The binder covers a surface of the DUF2188 domain-containing protein from Microlunatus soli made up of an exposed strand, its neighbouring loops and one side of a helix. It is an antibody Fv, and its heavy chain supplies most of the contacts. All structures and changes in binding described here are computational predictions, unconfirmed by measurement.

Target sequence: MAGRKFHVTQAGQRWQIEVDGVMISEHDTQTGAVSLARQRAQAEVPSEVLVHGADGQIYDTASYSGDRFGHSHSQQPGPNEARRCQG

Starting binder: VH: QVQLVQSGAEVKKPGASVKLSCKASGFSISYHIISWVRQAPGQGLEWMGEINVVNDKTNYAQKFQGRVTITADTSTSTAYMELSSLRSEDTAVYYCARGVEVISDDDPDNPKTYFASWGQGTLVTVSS VL: DIQMTQSPSSLSASVGDKVTITCHASQGINGALAWYQQKPGKAPKPLIYAADRLKSGVPSRFSGGGSGADYTLTISSLQPEDFATYYCQQSYNYPHTFGQGTKVEIK

In silico complex, binder last:
């Protein structure tokens, strides 16, 4: 199975982080949600952060592989990151 | 399908220990906070403690410090609560619950946690 | 520990009545408050979190309010399924304490 997926989704006027369709946190801002999701994903490689727009479509991704190198997604991006703008 | 499923009822003698399980079905506990809350017959809810499975940090109510141990096994997606030196007043229904953190911009270091889903409860009876 | 005191401890009301339950914290808790409904033999069910946010799937007749140390749960028009015990819970400090409960009974 691919690495764990952290979904950042909008819920009304707020944002949430979900894993396996189960909410772990609710945030006032997308930036706050993305920041925490990336922190959690970096601690649990392999992993991805998938940021959803208001229409539910994924508009940004970050992938984290095993990291003997201490990398963020920007140094060794997964296939999806190479094809998308960074958030 | 997504639920917390708890182990069956227990009958114990005073002085014994009990270890209860709480299995996450349909999701992994690796990213969650799991709390244990008990309710003695005819009484209110009493928070015992929690484990933040993200970092294995535990917090216990002082009343139970030294008698309670809360653990998690991520490979089986199961949280455990062990209560030692049981007394008759420990007779209660024991619930596990999944905490959700609400994080606001104006106080980001102080999440407001609520219990979004609860297991079905496990009755522990301590006969004197 | 932060003590949570609910008022009243019990009440009797008729279907259609407006019911208000209060929860007083022994110190300010900055809105770190949730409300739960519990029926006999069942686990508690969350209704309100962060003082005034309605949990998804909860009927809009439930609302929460308050600030500082004083909070309310309001049921605008009681329905037969609302007869239950209600608990407040703070998460401002450990331990996350509950109020003693308010039993709402049919008159």
């Amino acid at each position: 199975m691919a690495g764990r997926k952290f979904h950042v989704t909008q819920a009304g006027q707020r944002w949430q982080i979900e894993v396996d369709g189960v909410m772990i946190s609710e945030h006032d801002t997308q930036t706050g949600a993305v920041s925490l999701a990336r922190q959690r994903a970096q601690a649990e490689v392999p992993s991805e952060v998938l940021v959803h727009g208001a229409d539910g479509q994924i508009y940004d991704t970050a992938s984290y592989s095993g990291d003997r190198f201490g990398h963020s997604h920007s140094q060794q991006p997964g296939p999806n990151e190479a094809r998308r703008c960074q958030g | 399908q997504v639920q917390l499923v708890q182990s069956g009822a227990e009958v114990k003698k005073p002085g014994a220990s009990v270890k209860l399980s709480c299995k996450a079905s349909g999701f992994s506990i690796s990213y969650h906070i799991i709390s244990w809350v008990r309710q003695a017959p005819g009484q209110g809810l009493e928070w015992m403690g929690e484990i933040n499975v993200v970092n294995d940090k535990t917090n216990y109510a002082q009343k139970f410090q030294g008698r309670v141990t809360i653990t998690a096994d991520t490979s089986t997606s199961t949280a455990y609560m062990e209560l030692s030196s049981l007394r008759s007043e420990d007779t209660a229904v024991y619930y596990c619950a999944r905490g959700v953190e609400v994080i606001s911009d104006d106080d980001p270091d102080n999440p407001k946690t609520y219990f979004a889903s609860w297991g079905q409860g496990t009755l522990v009876t301590v006969s004197s | 520990d932060i003590q949570m005191t609910q008022s009243p401890s019990s009440l009797s009301a008729s279907v259609g009545d407006k019911v208000t339950i209060t929860c007083h914290a022994s110190q300010g808790i900055n809105g770190a408050l949730a409300w739960y409904q519990q029926k006999p033999g069942k686990a508690p069910k969350p209704l309100i979190y962060a003082a005034d946010r309605l949990k998804s799937g909860v009927p809009s007749r439930f609302s929460g309010g308050g600030s500082g140390a004083d909070y309310t749960l309001t049921i605008s028009s009681l329905q037969p399924e609302d007869f239950a015990t209600y608990y407040c819970q703070q998460s401002y400090n450990y331990p996350h304490t509950f109020g003693q409960g308010t039993k709402v009974e049919i008159k």

Numbering runs sequentially along each chain. Binder residues are labelled heavy or light, and all others belong to the target. At the outset, heavy CDR-H3 pairs its backbone with the target from Ile24 to Asp28, CDR-H1 covers Val22 and reaches Arg4, CDR-H2 meets Arg40, and the light chain faces Arg14 and Glu26. Each round modifies the incumbent, the best design so far, and is compared with it.

## Round 1

When heavy His32Leu + Arg98Tyr + Val102Lys enter the binder, predicted affinity falls sharply. Heavy His32 lies against Val22 and Ile24, whereas leucine only grazes Ile24. Heavy Tyr98 keeps the arginine's contacts with Val22 and the Met23 backbone. Heavy Lys102 gains a salt bridge to Asp28 but sits near the positive Arg14. Lost packing and repulsion are both plausible causes, and the starting design stays.

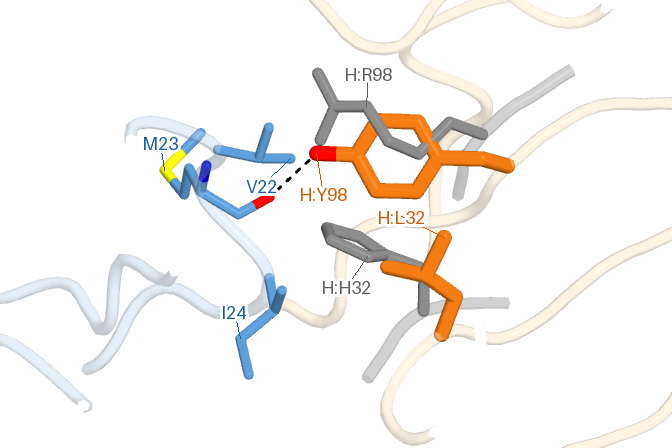
Heavy Arg98Tyr and His32Leu beside target Val22, Met23 and Ile24, with old side chains gray, new ones orange and target residues blue. Only one of the repeated predictions is pictured each time, with dashes for its possible hydrogen bonds; the text goes by what most predictions agree on, which may be fewer bonds.

## Round 2

Following heavy Ser104Val + light Tyr49Phe, the target is expected to be bound far worse than by the incumbent. Heavy 104 hardly meets Asp28 in either form. Light Phe49 still touches Glu26 but lacks the hydroxyl that hydrogen-bonds to it, and the salt bridge from light Arg53 to Glu26 also disappears. A carboxylate left covered without its partners could explain the cost. Both substitutions are dropped.

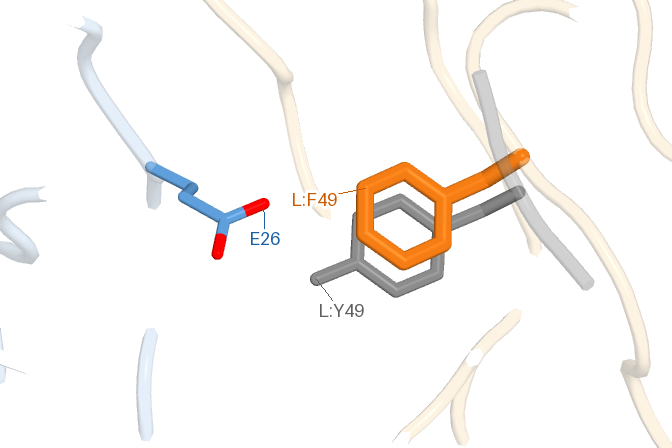
Light Tyr49Phe beside target Glu26.

## Round 3

The heavy Tyr31Lys + Glu101Asp variant shows greatly reduced binding in the model and is discarded. Heavy Lys31 forms a salt bridge with Glu44, but replaces the tyrosine's hydrogen bond to Arg4 with a close approach of like charges. Heavy Asp101 exchanges Arg40 for Arg84 as its salt-bridge partner and loses backbone pairing with Ile24. The binder also moves, so the penalty may have several sources.

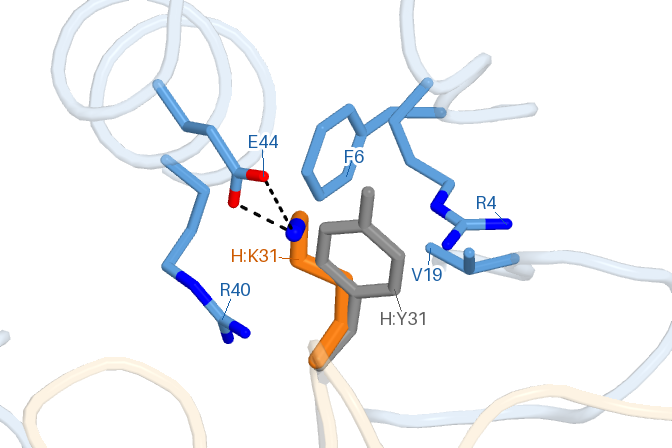
Heavy Tyr31Lys among target Arg4, Phe6, Val19, Arg40 and Glu44, with the old binder laid onto the new pose.

## Round 4

For heavy Gly26Thr + Glu101Leu, the prediction is that binding improves. Heavy 26 loses only a faint contact with Asp20. Heavy Leu101 gives up the salt bridge to Arg40 but preserves backbone pairing with Ile24 and Glu26. Leucine may be cheaper to shield from water than glutamate, although neither substitution is tested alone. Both pass into the new incumbent.

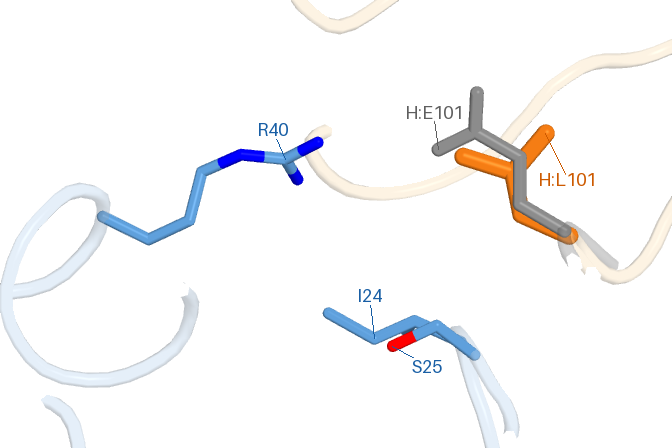
Heavy Glu101Leu near target Ile24, Ser25 and Arg40.

## Round 5

The computed verdict on heavy Ser28Arg + Tyr31Gly is an improved binder. Where serine scarcely reaches the target, heavy Arg28 forms a salt bridge with Asp20 and backbone hydrogen bonds involving Arg4 and Asp20, despite the nearby charge of Arg4. Heavy Gly31 sacrifices the ring's packing around Phe6, Val19 and Ile24, but hydrogen-bonds to Arg40 through the backbone, while heavy Ser30 picks up Arg4 and Glu44. Removing the ring may let the loop settle closer. The pair is carried forward.

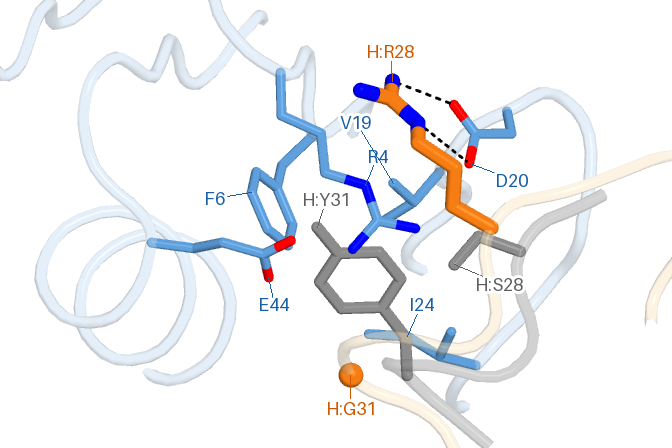
Heavy Tyr31Gly and Ser28Arg with target Arg4, Phe6, Val19, Asp20, Ile24 and Glu44.

## Round 6

The heavy Val54Ile + light Tyr49Gly variant seems, by prediction, to have about the incumbent's affinity. Heavy Ile54 rests against Arg40 as valine does. Light Gly49 abandons Glu26, but the binder repositions, and heavy Tyr114 and light Lys55 supply a hydrogen bond and a salt bridge to that residue. This compensation may explain why removing the ring is tolerated when removing just its hydroxyl accompanies a loss. The incumbent stays.

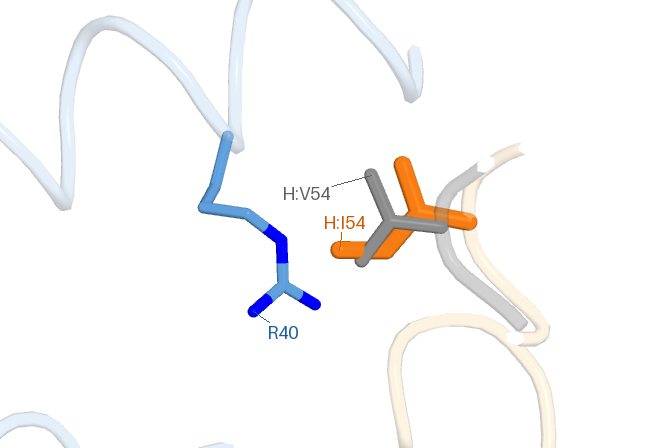
Heavy Val54Ile beside target Arg40.

## Round 7

With heavy Gly31Ser + Leu101Gln in the binder, predicted affinity holds. Heavy Ser31 adds hydrogen bonds to Arg4 and Glu44 and touches Phe6, while heavy Ser30 loses its backbone bond to Arg4. Heavy Gln101 retains the strand pairing and trades contact with Ser25 for a hydrogen bond to Arg40. The new bonds bring no net gain, perhaps because they largely replace bonds to water. Neither substitution is kept.

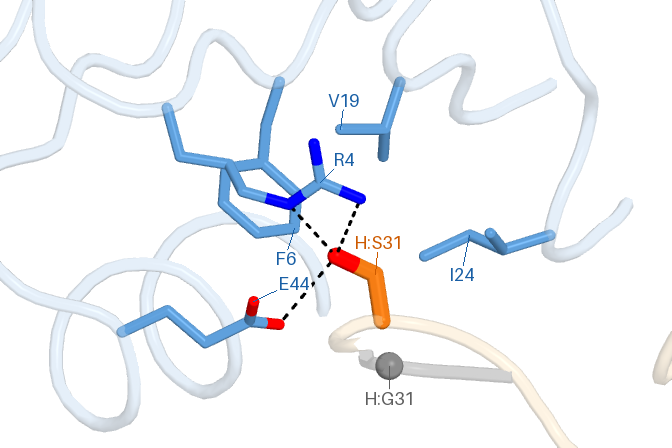
Heavy Gly31Ser among target Arg4, Phe6, Val19, Ile24 and Glu44.

## Round 8

After heavy Arg98His + light Arg53His, the target is expected to be bound about as well as before. Heavy His98 only brushes Val22 and Met23, losing the hydrogen bond to the Met23 backbone. Light His53 loses the salt bridges to Glu26 and Asp28, but also removes a positive charge from beside Arg14. That relief, or the accompanying movement of the binder, may offset the losses. The incumbent is unchanged.

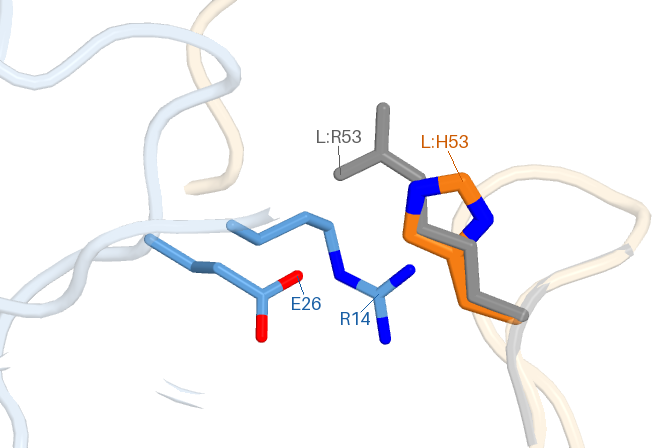
Light Arg53His near target Arg14 and Glu26, with the old binder laid onto the new pose.

## Round 9

The heavy Asn52Asp + Asp56Gly + Ile103Val variant shows improved binding in the model. Heavy Asp52 forms a salt bridge with Arg40, which asparagine does not engage. Heavy 56 stays clear of the target, and heavy Val103 preserves contact with His27 and backbone pairing with Glu26 and Asp28. As the binder resettles, heavy Gly31 and Val54 take over contact with Glu44 from heavy Ser30. The salt bridge is a likely contributor, though not isolated. All three substitutions join the incumbent.

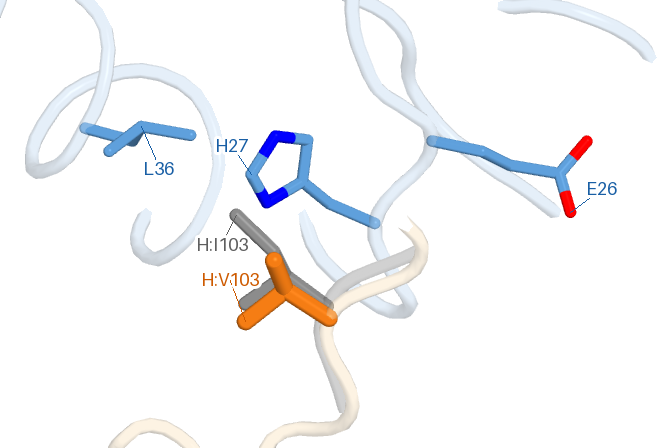
Heavy Ile103Val near target Glu26, His27 and Leu36, with the old binder laid onto the new pose.

## Round 10

For heavy Lys112Pro + Thr113Ala + light Tyr92Ser, predicted binding holds steady. These CDR-H3 and CDR-L3 positions make no lasting contact with the target before or after, which probably explains their tolerance. None of the substitutions is adopted.

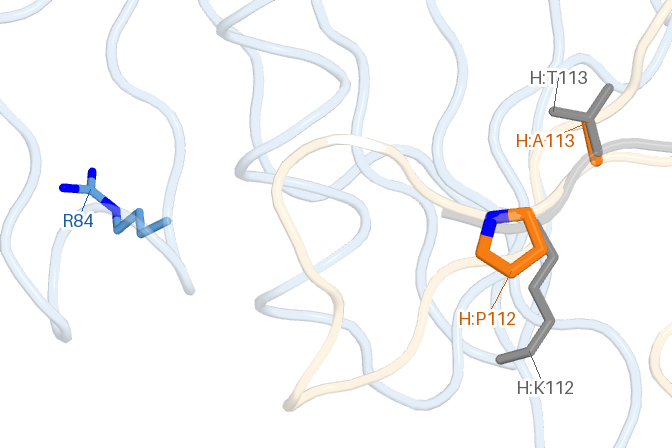
Heavy Thr113Ala and Lys112Pro, shown with target Arg84.

## Round 11

The computed verdict on heavy Gly31Arg + light Asn93Gly is a severely impaired binder. Light 93 is out of contact in both forms. Heavy Arg31 reaches Phe6 and Val19 and forms a salt bridge with Glu44, but brings its charge close to Arg4. The binder shifts, and the backbone bond to Arg40 is lost. The resemblance to heavy Lys31 suggests that this site disfavors a long cationic side chain. The incumbent stands.

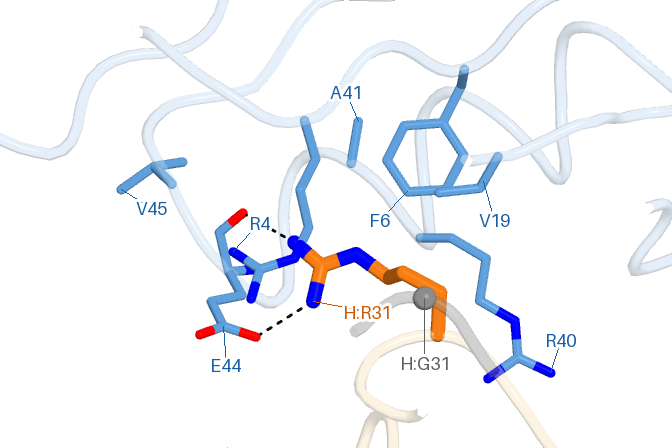
Heavy Gly31Arg among target Arg4, Phe6, Val19, Arg40 and Glu44.

## Round 12

The modelled affinity of heavy Asp52Glu + light Tyr49Phe appears far lower than the incumbent's. Heavy Glu52 keeps the salt bridge to Arg40, although heavy Val54 loses contact with that arginine. Light Phe49 again covers Glu26 without hydrogen-bonding to it. Its presence in another large loss casts suspicion on the missing hydroxyl, but the longer acid may also contribute. Both are rejected.

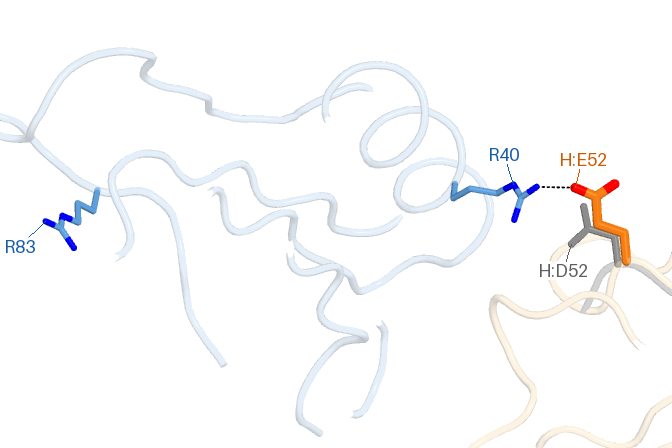
Heavy Asp52Glu with target Arg40 and Arg83.

## Round 13

When heavy Glu50Asp + light Tyr94Phe are introduced, predicted affinity stays about level. Heavy 50 does not engage the target with either acid. Light Phe94 loses the tyrosine's contact with the terminal Gly87, which suggests that this peripheral contact is worth little. The incumbent is retained.

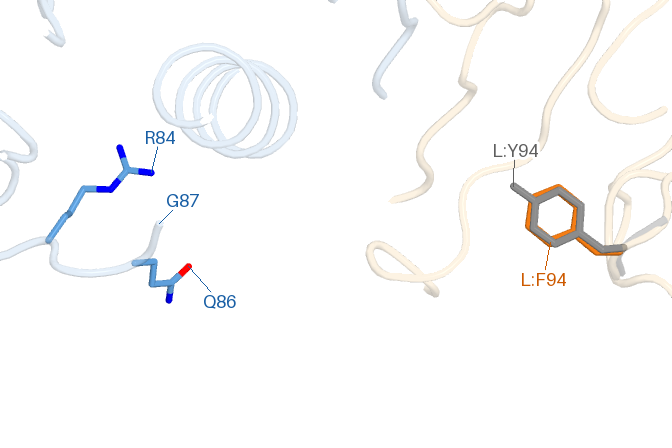
Light Tyr94Phe near target Arg84, Gln86 and Gly87.

## Round 14

Following heavy Leu101Ser + light Asn93Lys, the target is expected to be bound worse than by the incumbent. Light 93 remains away from the target. Heavy Ser101 keeps the backbone pairing but loses contact with Ser25, and heavy Gly31 loses its bond to Arg40. Serine may be too short either to pack like leucine or to reach Arg40 like glutamine. Neither substitution goes forward.

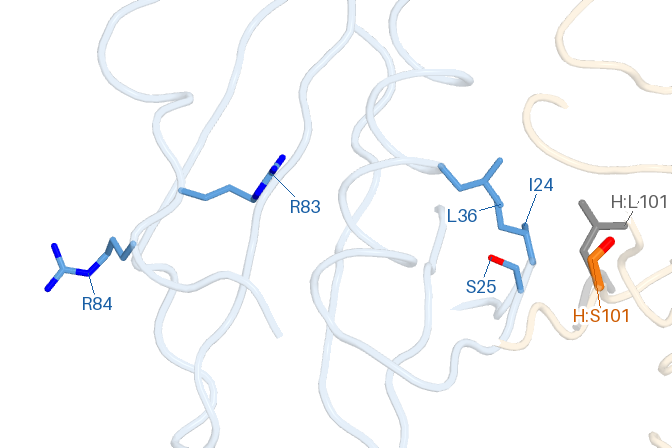
Heavy Leu101Ser with target Ile24, Ser25, Leu36, Arg83 and Arg84.

## Round 15

The heavy Ile29Val + Ile33Met + Asp105Glu variant shows essentially unchanged binding in the model. Heavy 29 and 33 have at most glancing contact with Arg4 and Arg40, respectively. Heavy Glu105 loses the hydrogen bond to Thr29 but keeps the backbone bond to Asp28 and lies against both residues, apparently an even exchange. The incumbent remains.

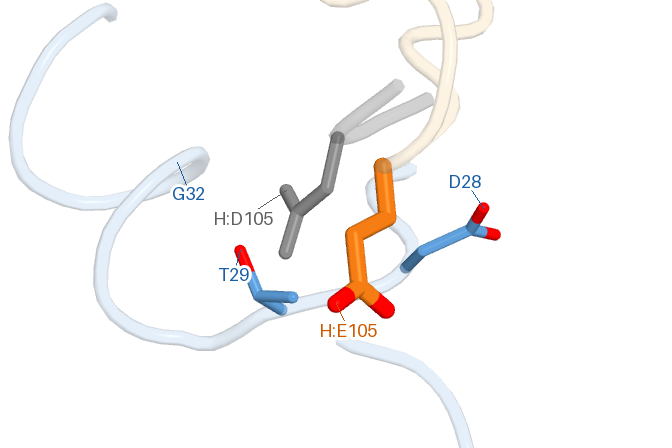
Heavy Asp105Glu beside target Asp28, Thr29 and Gly32.

## Round 16

For heavy Arg98Gly + light Ser91Phe, predicted binding deteriorates greatly. Heavy Gly98 loses both the packing against Val22 and the bond to the Met23 backbone. Because histidine is tolerated without that bond, a cavity or a looser CDR-H3 is a more plausible cause. Light Phe91 does not engage the target, but its bulk could disturb the binder internally. Both are discarded.

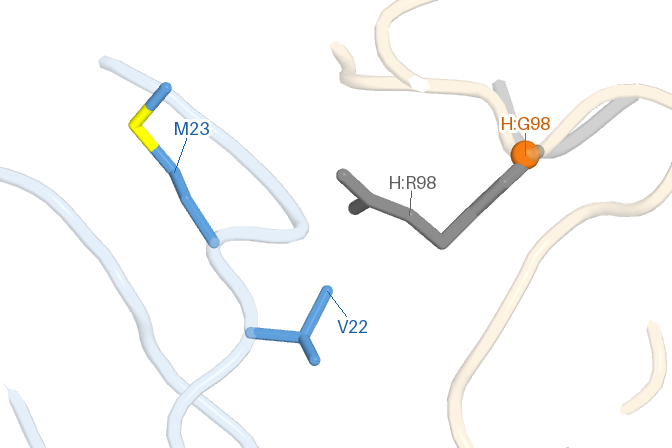
Heavy Arg98Gly beside target Val22 and Met23.

## Round 17

The computed verdict on heavy Asp52Gln + Lys112Asp + light Arg53Tyr is an impaired binder. Heavy Gln52 loses the salt bridge to Arg40, and heavy 112 stays out of contact. Light Tyr53 hydrogen-bonds to Arg14 but gives up the bridges to Glu26 and Asp28, and the binder moves. Since light His53 forfeits those same bridges without a net penalty, losing heavy Asp52 is the stronger suspect. The incumbent stays.

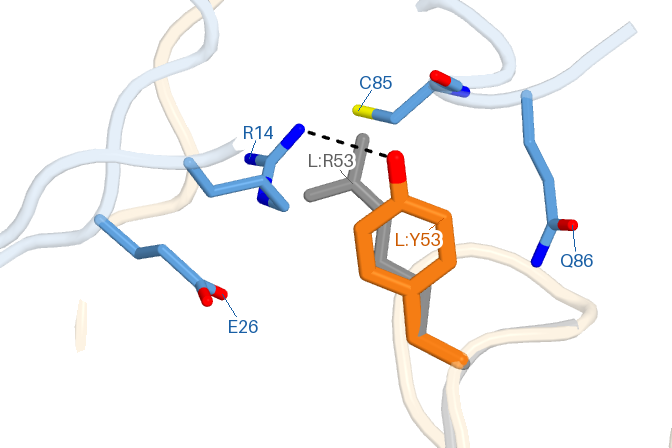
Light Arg53Tyr with target Arg14, Glu26, Cys85 and Gln86, with the old binder laid onto the new pose.

## Round 18

The heavy Val53Ala + Thr113Ile variant seems to match the incumbent in predicted affinity. Heavy 53 only skims Glu44 with either side chain, and heavy 113 remains clear of the target. Heavy Ser30 gains a hydrogen bond to Glu44 as heavy Val54 loses contact with it, changes that may cancel. Neither substitution is kept.

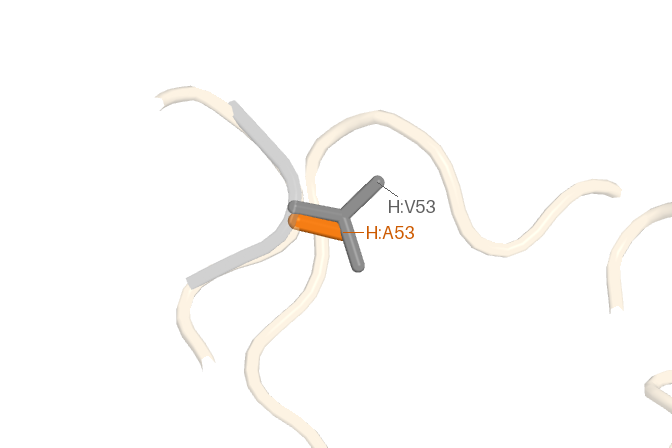
Heavy Val53Ala, with no target residue close enough to be drawn.

## The final design

The best design overall comes from round 9 and carries heavy Gly26Thr + Ser28Arg + Tyr31Gly + Asn52Asp + Asp56Gly + Glu101Leu + Ile103Val, with the light chain unchanged. It is predicted to bind far better than the starting design, and its interface is modelled with confidence.

Final binder: VH: QVQLVQSGAEVKKPGASVKLSCKASTFRISGHIISWVRQAPGQGLEWMGEIDVVNGKTNYAQKFQGRVTITADTSTSTAYMELSSLRSEDTAVYYCARGVLVVSDDDPDNPKTYFASWGQGTLVTVSS VL: DIQMTQSPSSLSASVGDKVTITCHASQGINGALAWYQQKPGKAPKPLIYAADRLKSGVPSRFSGGGSGADYTLTISSLQPEDFATYYCQQSYNYPHTFGQGTKVEIK

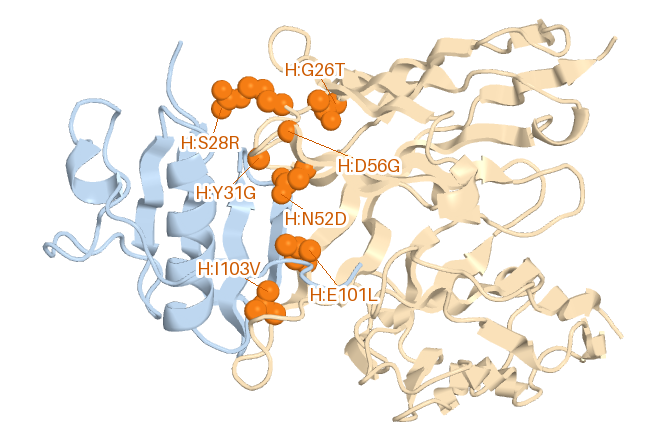
The whole final complex, with the target pale blue, the binder pale orange and side chains that differ from the start as orange spheres.

## What the target wants

The predictions favor backbone pairing from heavy 101 and 103 to target Ile24, Glu26 and Asp28. Leucine or glutamine suits heavy 101, and valine suits heavy 103. Alongside, heavy Val2, Phe27, His32 and Arg98 cover Val22, while heavy Val100 lies against Met23 and Ser25.

Around this core, the favored designs place arginine at heavy 28 for Asp20, glycine or serine at heavy 31, and aspartate at heavy 52 with a branched hydrophobic residue at heavy 54 for Arg40. Glu26 appears to need a polar partner, supplied here by light Tyr49.

The predictions argue against lysine or arginine at heavy 31, phenylalanine at light 49, glycine at heavy 98, and serine or aspartate at heavy 101. Each was tried alongside other substitutions, so these preferences remain inferences, best supported at heavy 31 and light 49, where the same chemistry recurs with the same predicted loss.